# Side-chain changes in a nanobody loop facing a maleylpyruvate isomerase domain protein

The starting design is a 125-residue nanobody modelled against a mycothiol-dependent maleylpyruvate isomerase metal-binding domain-containing protein. All structures and outcomes described here are computed, and none has been measured.

Starting design: QVQLVESGGGSVQAGGSLRLSCAASGSTSSIYAMGWFRQAPGKEREGVAALNTRSGSTYYADSVKGRFTVSLDNAKNTVYLQMNSLKPEDTALYYCAALDIDISYLLDEYAYQYWGQGTQVTVSA

Target: MSSLARAERARLSGLLSAAGPDRPTLCAGWLTRDLVAHLVVREGRPDAAAGIRIRLLAGWTRRVQDRTAQRPYDRLVKSFRSGPPALSPFNLPGVDEAANLLEYFVHAEDVRRAVPFEPEPVAPELAETLWRRVPMAARFGETRPPVSLRLVRPDDREVTVRRHDRPVVTVTGEPGELVLFLFGRGAKAAVTVQGEPAAVAELAEVLPLPED

Modelled complex:
Amino acid sequence: MSSLARAERARLSGLLSAAGPDRPTLCAGWLTRDLVAHLVVREGRPDAAAGIRIRLLAGWTRRVQDRTAQRPYDRLVKSFRSGPPALSPFNLPGVDEAANLLEYFVHAEDVRRAVPFEPEPVAPELAETLWRRVPMAARFGETRPPVSLRLVRPDDREVTVRRHDRPVVTVTGEPGELVLFLFGRGAKAAVTVQGEPAAVAELAEVLPLPED
Amino acid sequence: QVQLVESGGGSVQAGGSLRLSCAASGSTSSIYAMGWFRQAPGKEREGVAALNTRSGSTYYADSVKGRFTVSLDNAKNTVYLQMNSLKPEDTALYYCAALDIDISYLLDEYAYQYWGQGTQVTVSA
């Protein structure tokens, strides 16, 4: 298991602990207690975790998460900090890193950026790992962007996700900011977006753009 | 729902050649690229060669340029890796992978969704 995923779990746990149960997050309708309940359920309740992706099970997932959120907050944070249960699919080598690193990174920023926040540098090892996950992040969107995306980092390395015969919109930012944009947190992401106005407007229908 | 089956691995002396095959089956219409990756003992898995199945464009790691050739037989949904002038440092477990999005960089293992079980290539000095 990668030390990066463990470090991000610890960072998210610390942010949740410091924030307390009733702080807003960037996840609409979720306070910090709802977010930690989601994390605990995701890792410890496979029956409820399935409803994150399966509509017929979403009511069950919400019910389990709502009940979990009623537990004492400090115990929920401690449970999450301790790591996935031994039999959880999230304890498999490689699976834990691939599924969890992006999840923990994005949710840590959901806590931080819901209130005024200071820029926080991303360590080079994490930045490179997040960069290598940009293609995976581009696939996680429920609606694939209706335009081609050219994703550019400050050192001019880039990845283009092509949509056949569609105009290109360029999104420039640090790897972590690009990941946040691709996961729908673009309103609070430090990225710049350039392209034909109609193409940018189409993109904005599915991925929030930075607020200026 | 793509299955990948590799074949053609084996042992060869340095300077020799091998040809790996990877047959794709299932929902193959979703595939935009197929690639070869390798992992030597004690090392991270690395991209070797890849091909965009729509444009035919090919991509190679610097360490194999001029020696390895990737090609596609569309009729059989099969990608090949012709490996010539093999060196002991080419010894590795070789994996076939398939990619279901159209991206500009095809040697990144984390872009690939479907993977074969791997076939061993051993190059003796």

The binder meets the target through CDR3. Its Asp102 and Ser104 form backbone hydrogen bonds along a target strand and the adjoining loop, while Ile103 lies against the target's Pro135 and Val161. Its Ile101, Tyr110 and Ala111 contact an arginine-rich, largely helical stretch. Numbering is sequential along each chain and follows no antibody scheme. Below, positions 99 to 113 are the binder's, and all others are the target's. Each trial modifies the incumbent, the best design so far.

1. D108Q replaces an aspartate that only grazes the target's Arg132 and Pro135. Predicted affinity is lower, and the starting design is kept. The variant has no reliable pose, so contacts cannot explain the result, although glutamine may be too long for this spot.

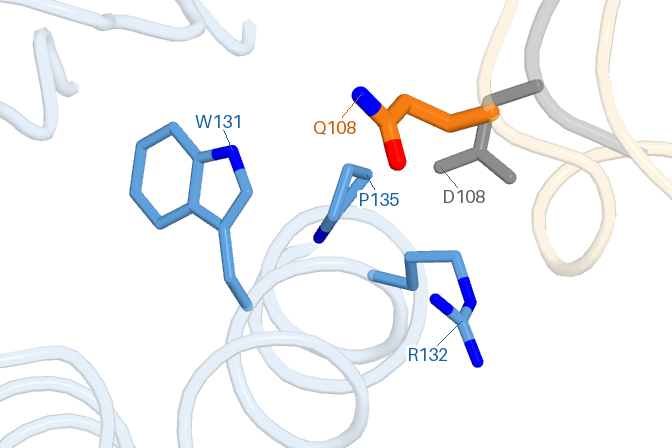
D108Q near Trp131, Arg132 and Pro135, with the old side chain gray, the new one orange and target residues blue. Dashes in these pictures mark polar contacts in a single prediction; the discussion ignores those that don't recur across predictions.

2. I101R puts arginine in place of an isoleucine resting against Arg139. The variant underperforms in silico and cannot be placed with confidence. Isoleucine can cover the aliphatic part of the target's arginine, whereas a charged replacement plausibly packs less well and, being positive, may also repel it.

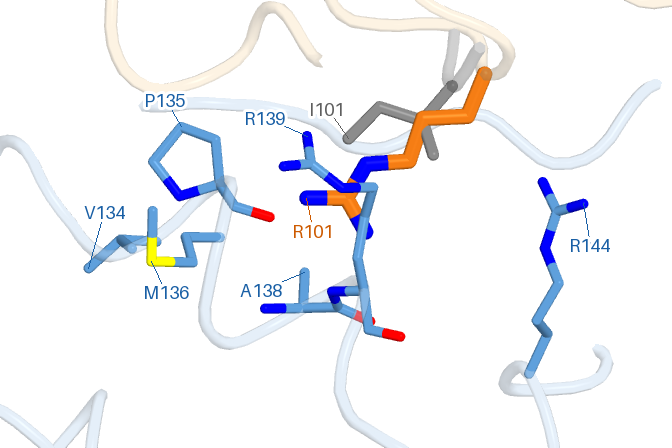
I101R laid onto the incumbent's pose, near the target's Pro135, Arg139 and Arg144.

3. D102M and I103D alter neighbouring residues. Asp102 holds Arg162 through a salt bridge, packing and a backbone hydrogen bond; Ile103 contacts Pro135 and Val161, and its backbone bonds to Arg162. The modelled interaction gets weaker, with no dependable pose. Losing the salt bridge or placing a carboxylate on a hydrophobic patch could each be responsible.

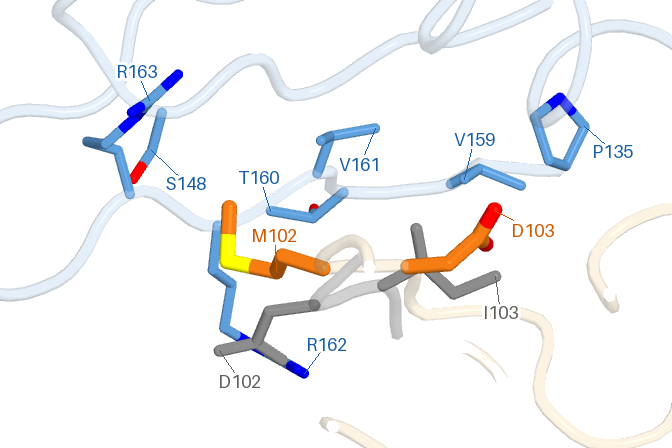
D102M and I103D overlaid on the incumbent's pose, with the target's Pro135, Val161 and Arg162.

4. S104G is paired with D108N. Ser104 packs against Thr160 and hydrogen-bonds to its backbone, while Asp108 lies at the fringe of Arg132 and Pro135. The pair is inferior by the score, and its placement is uncertain. Glycine may loosen the strand pairing, but this trial alone cannot separate the changes.

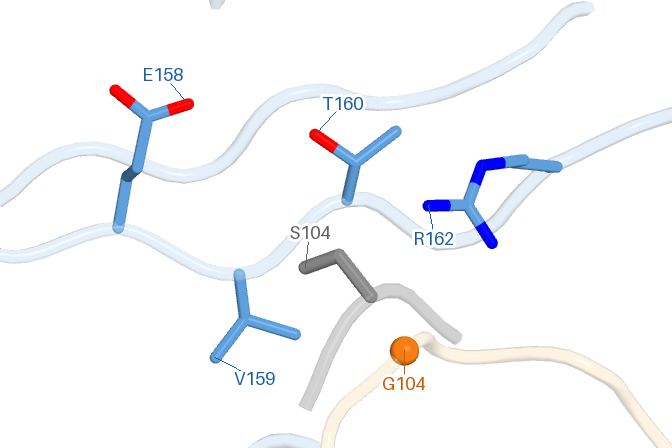
S104G on the incumbent's pose, beside the target's Val159 and Thr160.

5. Y110D exchanges the ring lying against Arg132 and Arg133 for a short acid. Predicted affinity falls. No trustworthy pose emerges, but the result suggests that an opposite charge cannot replace the broad surface a ring offers these arginines.

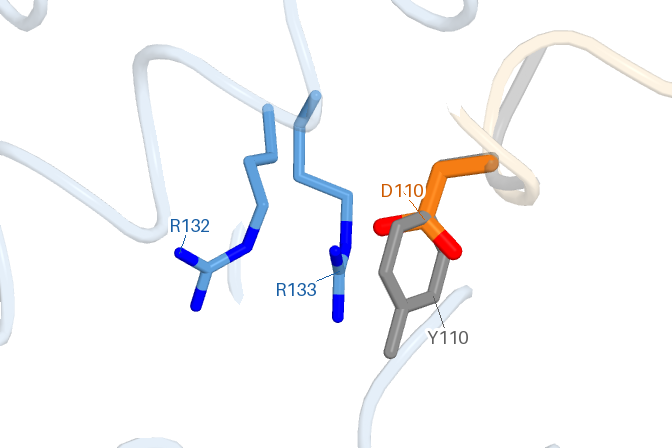
Y110D superimposed on the incumbent's pose, with the target's Arg132 and Arg133.

6. Y110N substitutes a small neutral amide for the same tyrosine on Arg132 and Arg133. This variant also underperforms in silico, and its binding mode is unresolved. Since acid and amide both fall short, loss of the ring is the likely common cause.

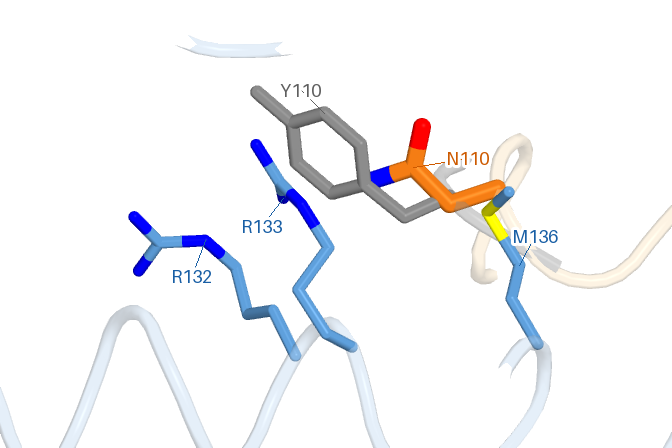
Y110N beside the target's Arg132, Arg133 and Met136.

7. D102P introduces proline where aspartate engages Arg162 through both side chain and backbone. The design is inferior by the score. It has no convincing pose, perhaps because proline lacks both the charge and the backbone NH, and also constrains the loop.

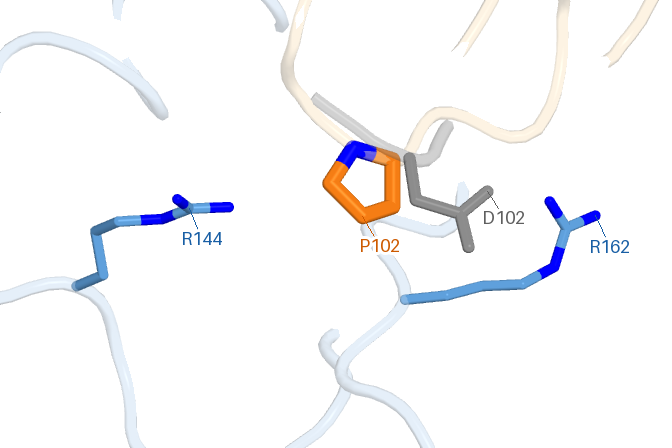
D102P laid onto the incumbent's pose, near the target's Arg144 and Arg162.

8. D100G removes a side chain in marginal contact with Arg139 and Arg144. The modelled interaction weakens, and the pose becomes uncertain. Such light contacts hardly explain the loss; the acid may offer longer-range attraction, or glycine may leave the loop too mobile.

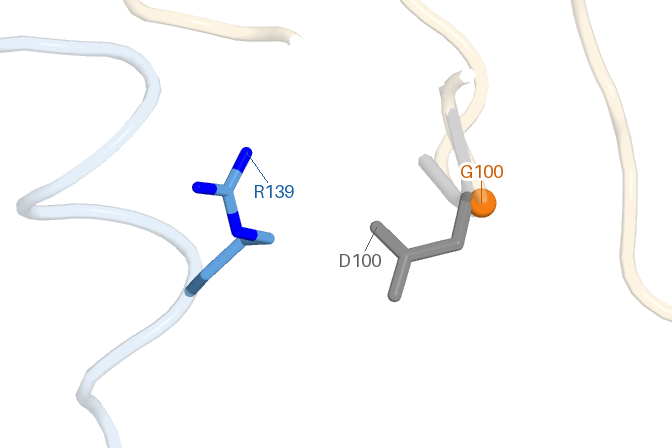
D100G on the incumbent's pose, next to the target's Arg139.

9. I101E and S104D place acids where isoleucine leans on Arg139 and serine bonds to Thr160. Predicted affinity is lower than the incumbent's, and no pose is well supported. Lost hydrophobic packing at position 101 would agree with trial 2, though neither change is tested alone.

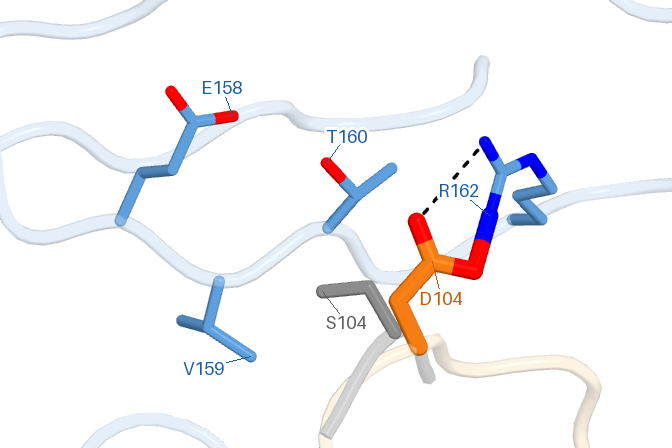
S104D among the target's Glu158, Val159, Thr160 and Arg162.

10. D108N, by itself, converts the aspartate skirting Arg132 and Pro135 into its amide. Predicted affinity is far higher, and this design becomes the incumbent. Asn108 hydrogen-bonds to the backbone of Arg132, while the backbone bond from Ile103 to Arg162 is lost. Unlike aspartate, asparagine can donate a side-chain hydrogen bond, and the glutamine result suggests that reach matters too. The comparison also identifies S104G as the harmful change in trial 4.

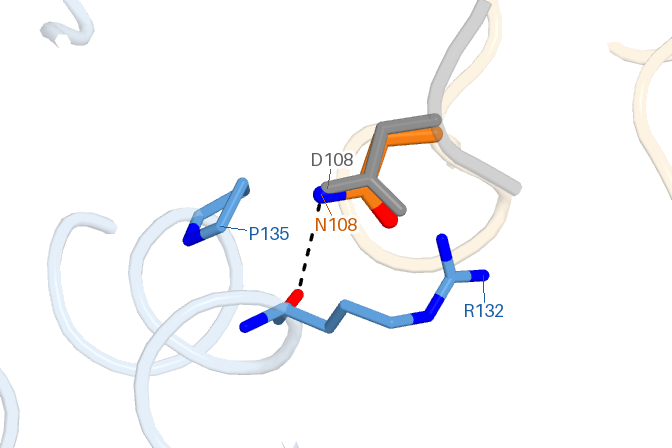
D108N beside the target's Arg132 and Pro135.

11. I101D and S104G are made with Asn108 in place, replacing the isoleucine against Arg139 and the serine bonded to the Thr160 backbone. The modelled interaction gets much weaker, leaving no reliable pose. Both changes may contribute, given the earlier results for charge at position 101 and glycine at 104.

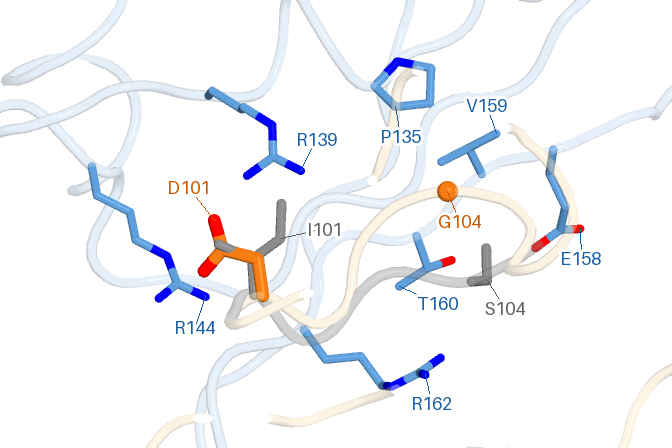
I101D and S104G overlaid on the incumbent's pose, with the target's Pro135, Arg139 and Thr160.

12. E109Y sets an aromatic ring in place of a glutamate that just brushes Arg132. The variant is far inferior by the score. Tyr109 finds no lasting contact with the target, so the change probably gives up electrostatic attraction without gaining any packing.

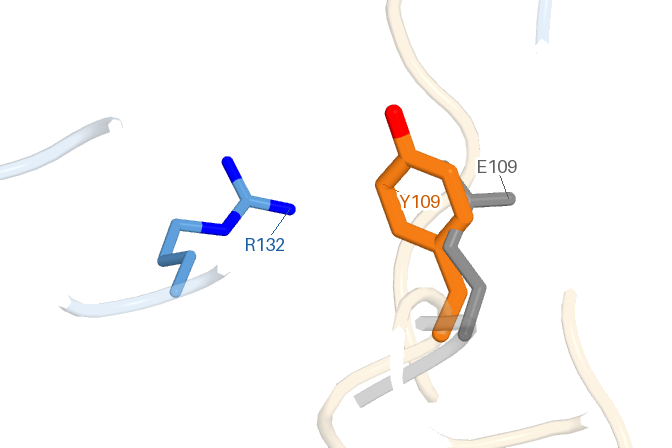
E109Y near the target's Arg132.

13. Q113R replaces a glutamine that, in the incumbent, lies against Arg139 and hydrogen-bonds to it. Predicted affinity is much lower. Arg113 brings its positive charge close to Arg139, and Tyr110 loses its packing against Arg132. Repulsion is the likely cause, and it may shift the loop enough to disturb the tyrosine.

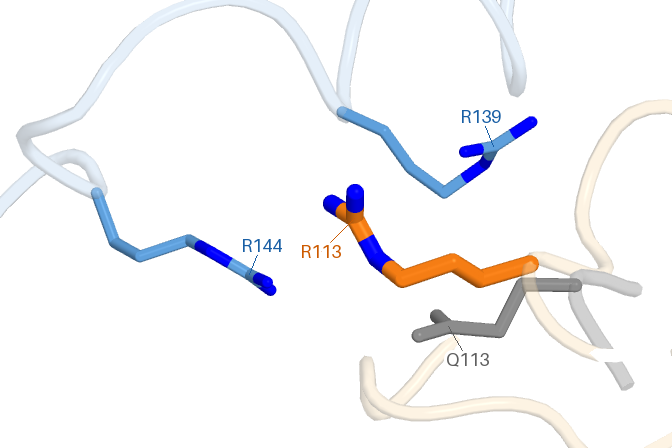
Q113R with the target's Arg139 and Arg144.

14. Y110W enlarges a residue that now contacts the target's Ala98, Arg132, Arg133 and Met136 and hydrogen-bonds to Arg133. The variant underperforms in silico by a wide margin and cannot be positioned reliably. Aromatic character alone seems insufficient: tyrosine's size, its hydroxyl or both may matter.

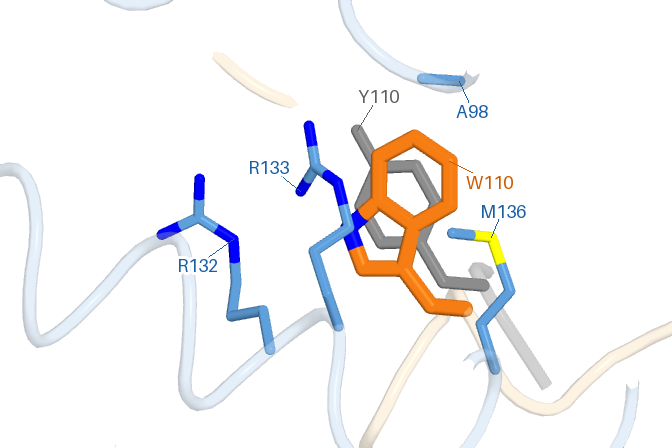
Y110W among the target's Ala98, Arg132, Arg133 and Met136.

15. D102P and I103S replace the aspartate paired with Arg162 and the isoleucine seated on Pro135, Val159 and Val161. The modelled interaction is far weaker, with no credible pose. Proline was already unfavourable alone, and serine probably adds to the cost by leaving the hydrophobic patch poorly covered.

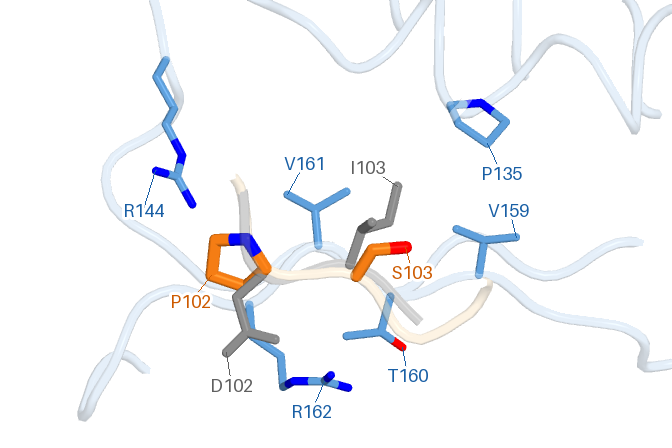
D102P and I103S on the incumbent's pose, with the target's Pro135, Val159, Val161 and Arg162.

16. L99S and S104D replace a leucine that scarcely reaches Arg139 and the serine bonded to the Thr160 backbone. The pair outperforms the incumbent in silico, and both changes are kept. Ser99 makes no persistent target contact, while Asp104 preserves the hydrogen bonds to Thr160 and packs against it and Val159. Ile101 gains contact with Pro135, and Tyr105 with Trp131 and Pro135, although Ala111 and Gln113 lose their hydrogen bonds to Arg139. Broader packing plausibly outweighs those losses, but neither change can be credited alone. That Asp104 is accommodated here makes I101E the likelier liability in trial 9.

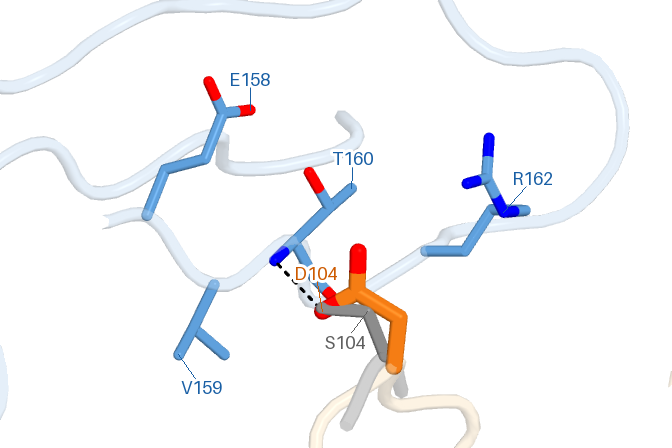
S104D alongside the target's Glu158, Val159, Thr160 and Arg162.

The best design overall carries L99S, S104D and D108N. Its predicted affinity is far higher than that of the starting design, and its interface is modelled with confidence.

Final design: QVQLVESGGGSVQAGGSLRLSCAASGSTSSIYAMGWFRQAPGKEREGVAALNTRSGSTYYADSVKGRFTVSLDNAKNTVYLQMNSLKPEDTALYYCAASDIDIDYLLNEYAYQYWGQGTQVTVSA

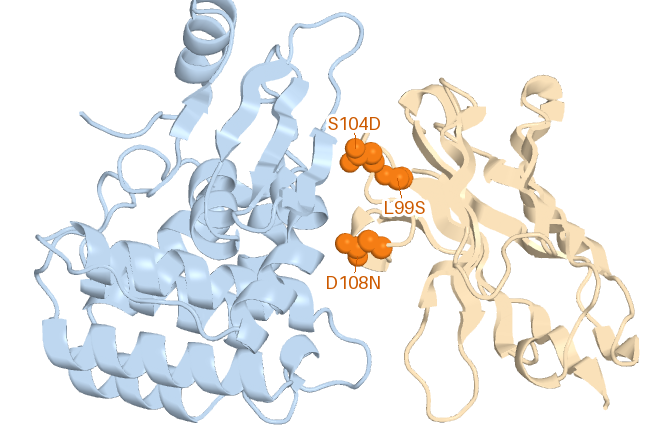
The final complex, with the target pale blue, the binder pale orange and the side chains changed by L99S, S104D and D108N as orange spheres.

Against this target, the predictions favour a CDR3 that pairs its backbone with Thr160 and Arg162, here through Asp104 and Asp102, and covers the adjacent nonpolar surface. Hydrophobic side chains suit position 101, against Pro135 and Arg139, and position 103, against Pro135, Val159 and Val161, with Tyr105 and Ala111 extending the cover. Along the helix, they favour a short amide at 108 to bond with the Arg132 backbone, and tyrosine at 110 over the smaller and larger residues tried. Acids complement the arginines, with salt bridges from Asp100 to Arg139 and from Glu109 to Arg132 in the final model, while neutral Gln113 rests against Arg139.

The predictions disfavour positive charge near Arg139, proline at 102, glycine at 100 or 104, and tyrosine in place of the acid at 109. Although the site is rich in arginine, every design with an acid at packing position 101, 103 or 110 fares worse, so negative charge appears useful only where it leaves that packing intact.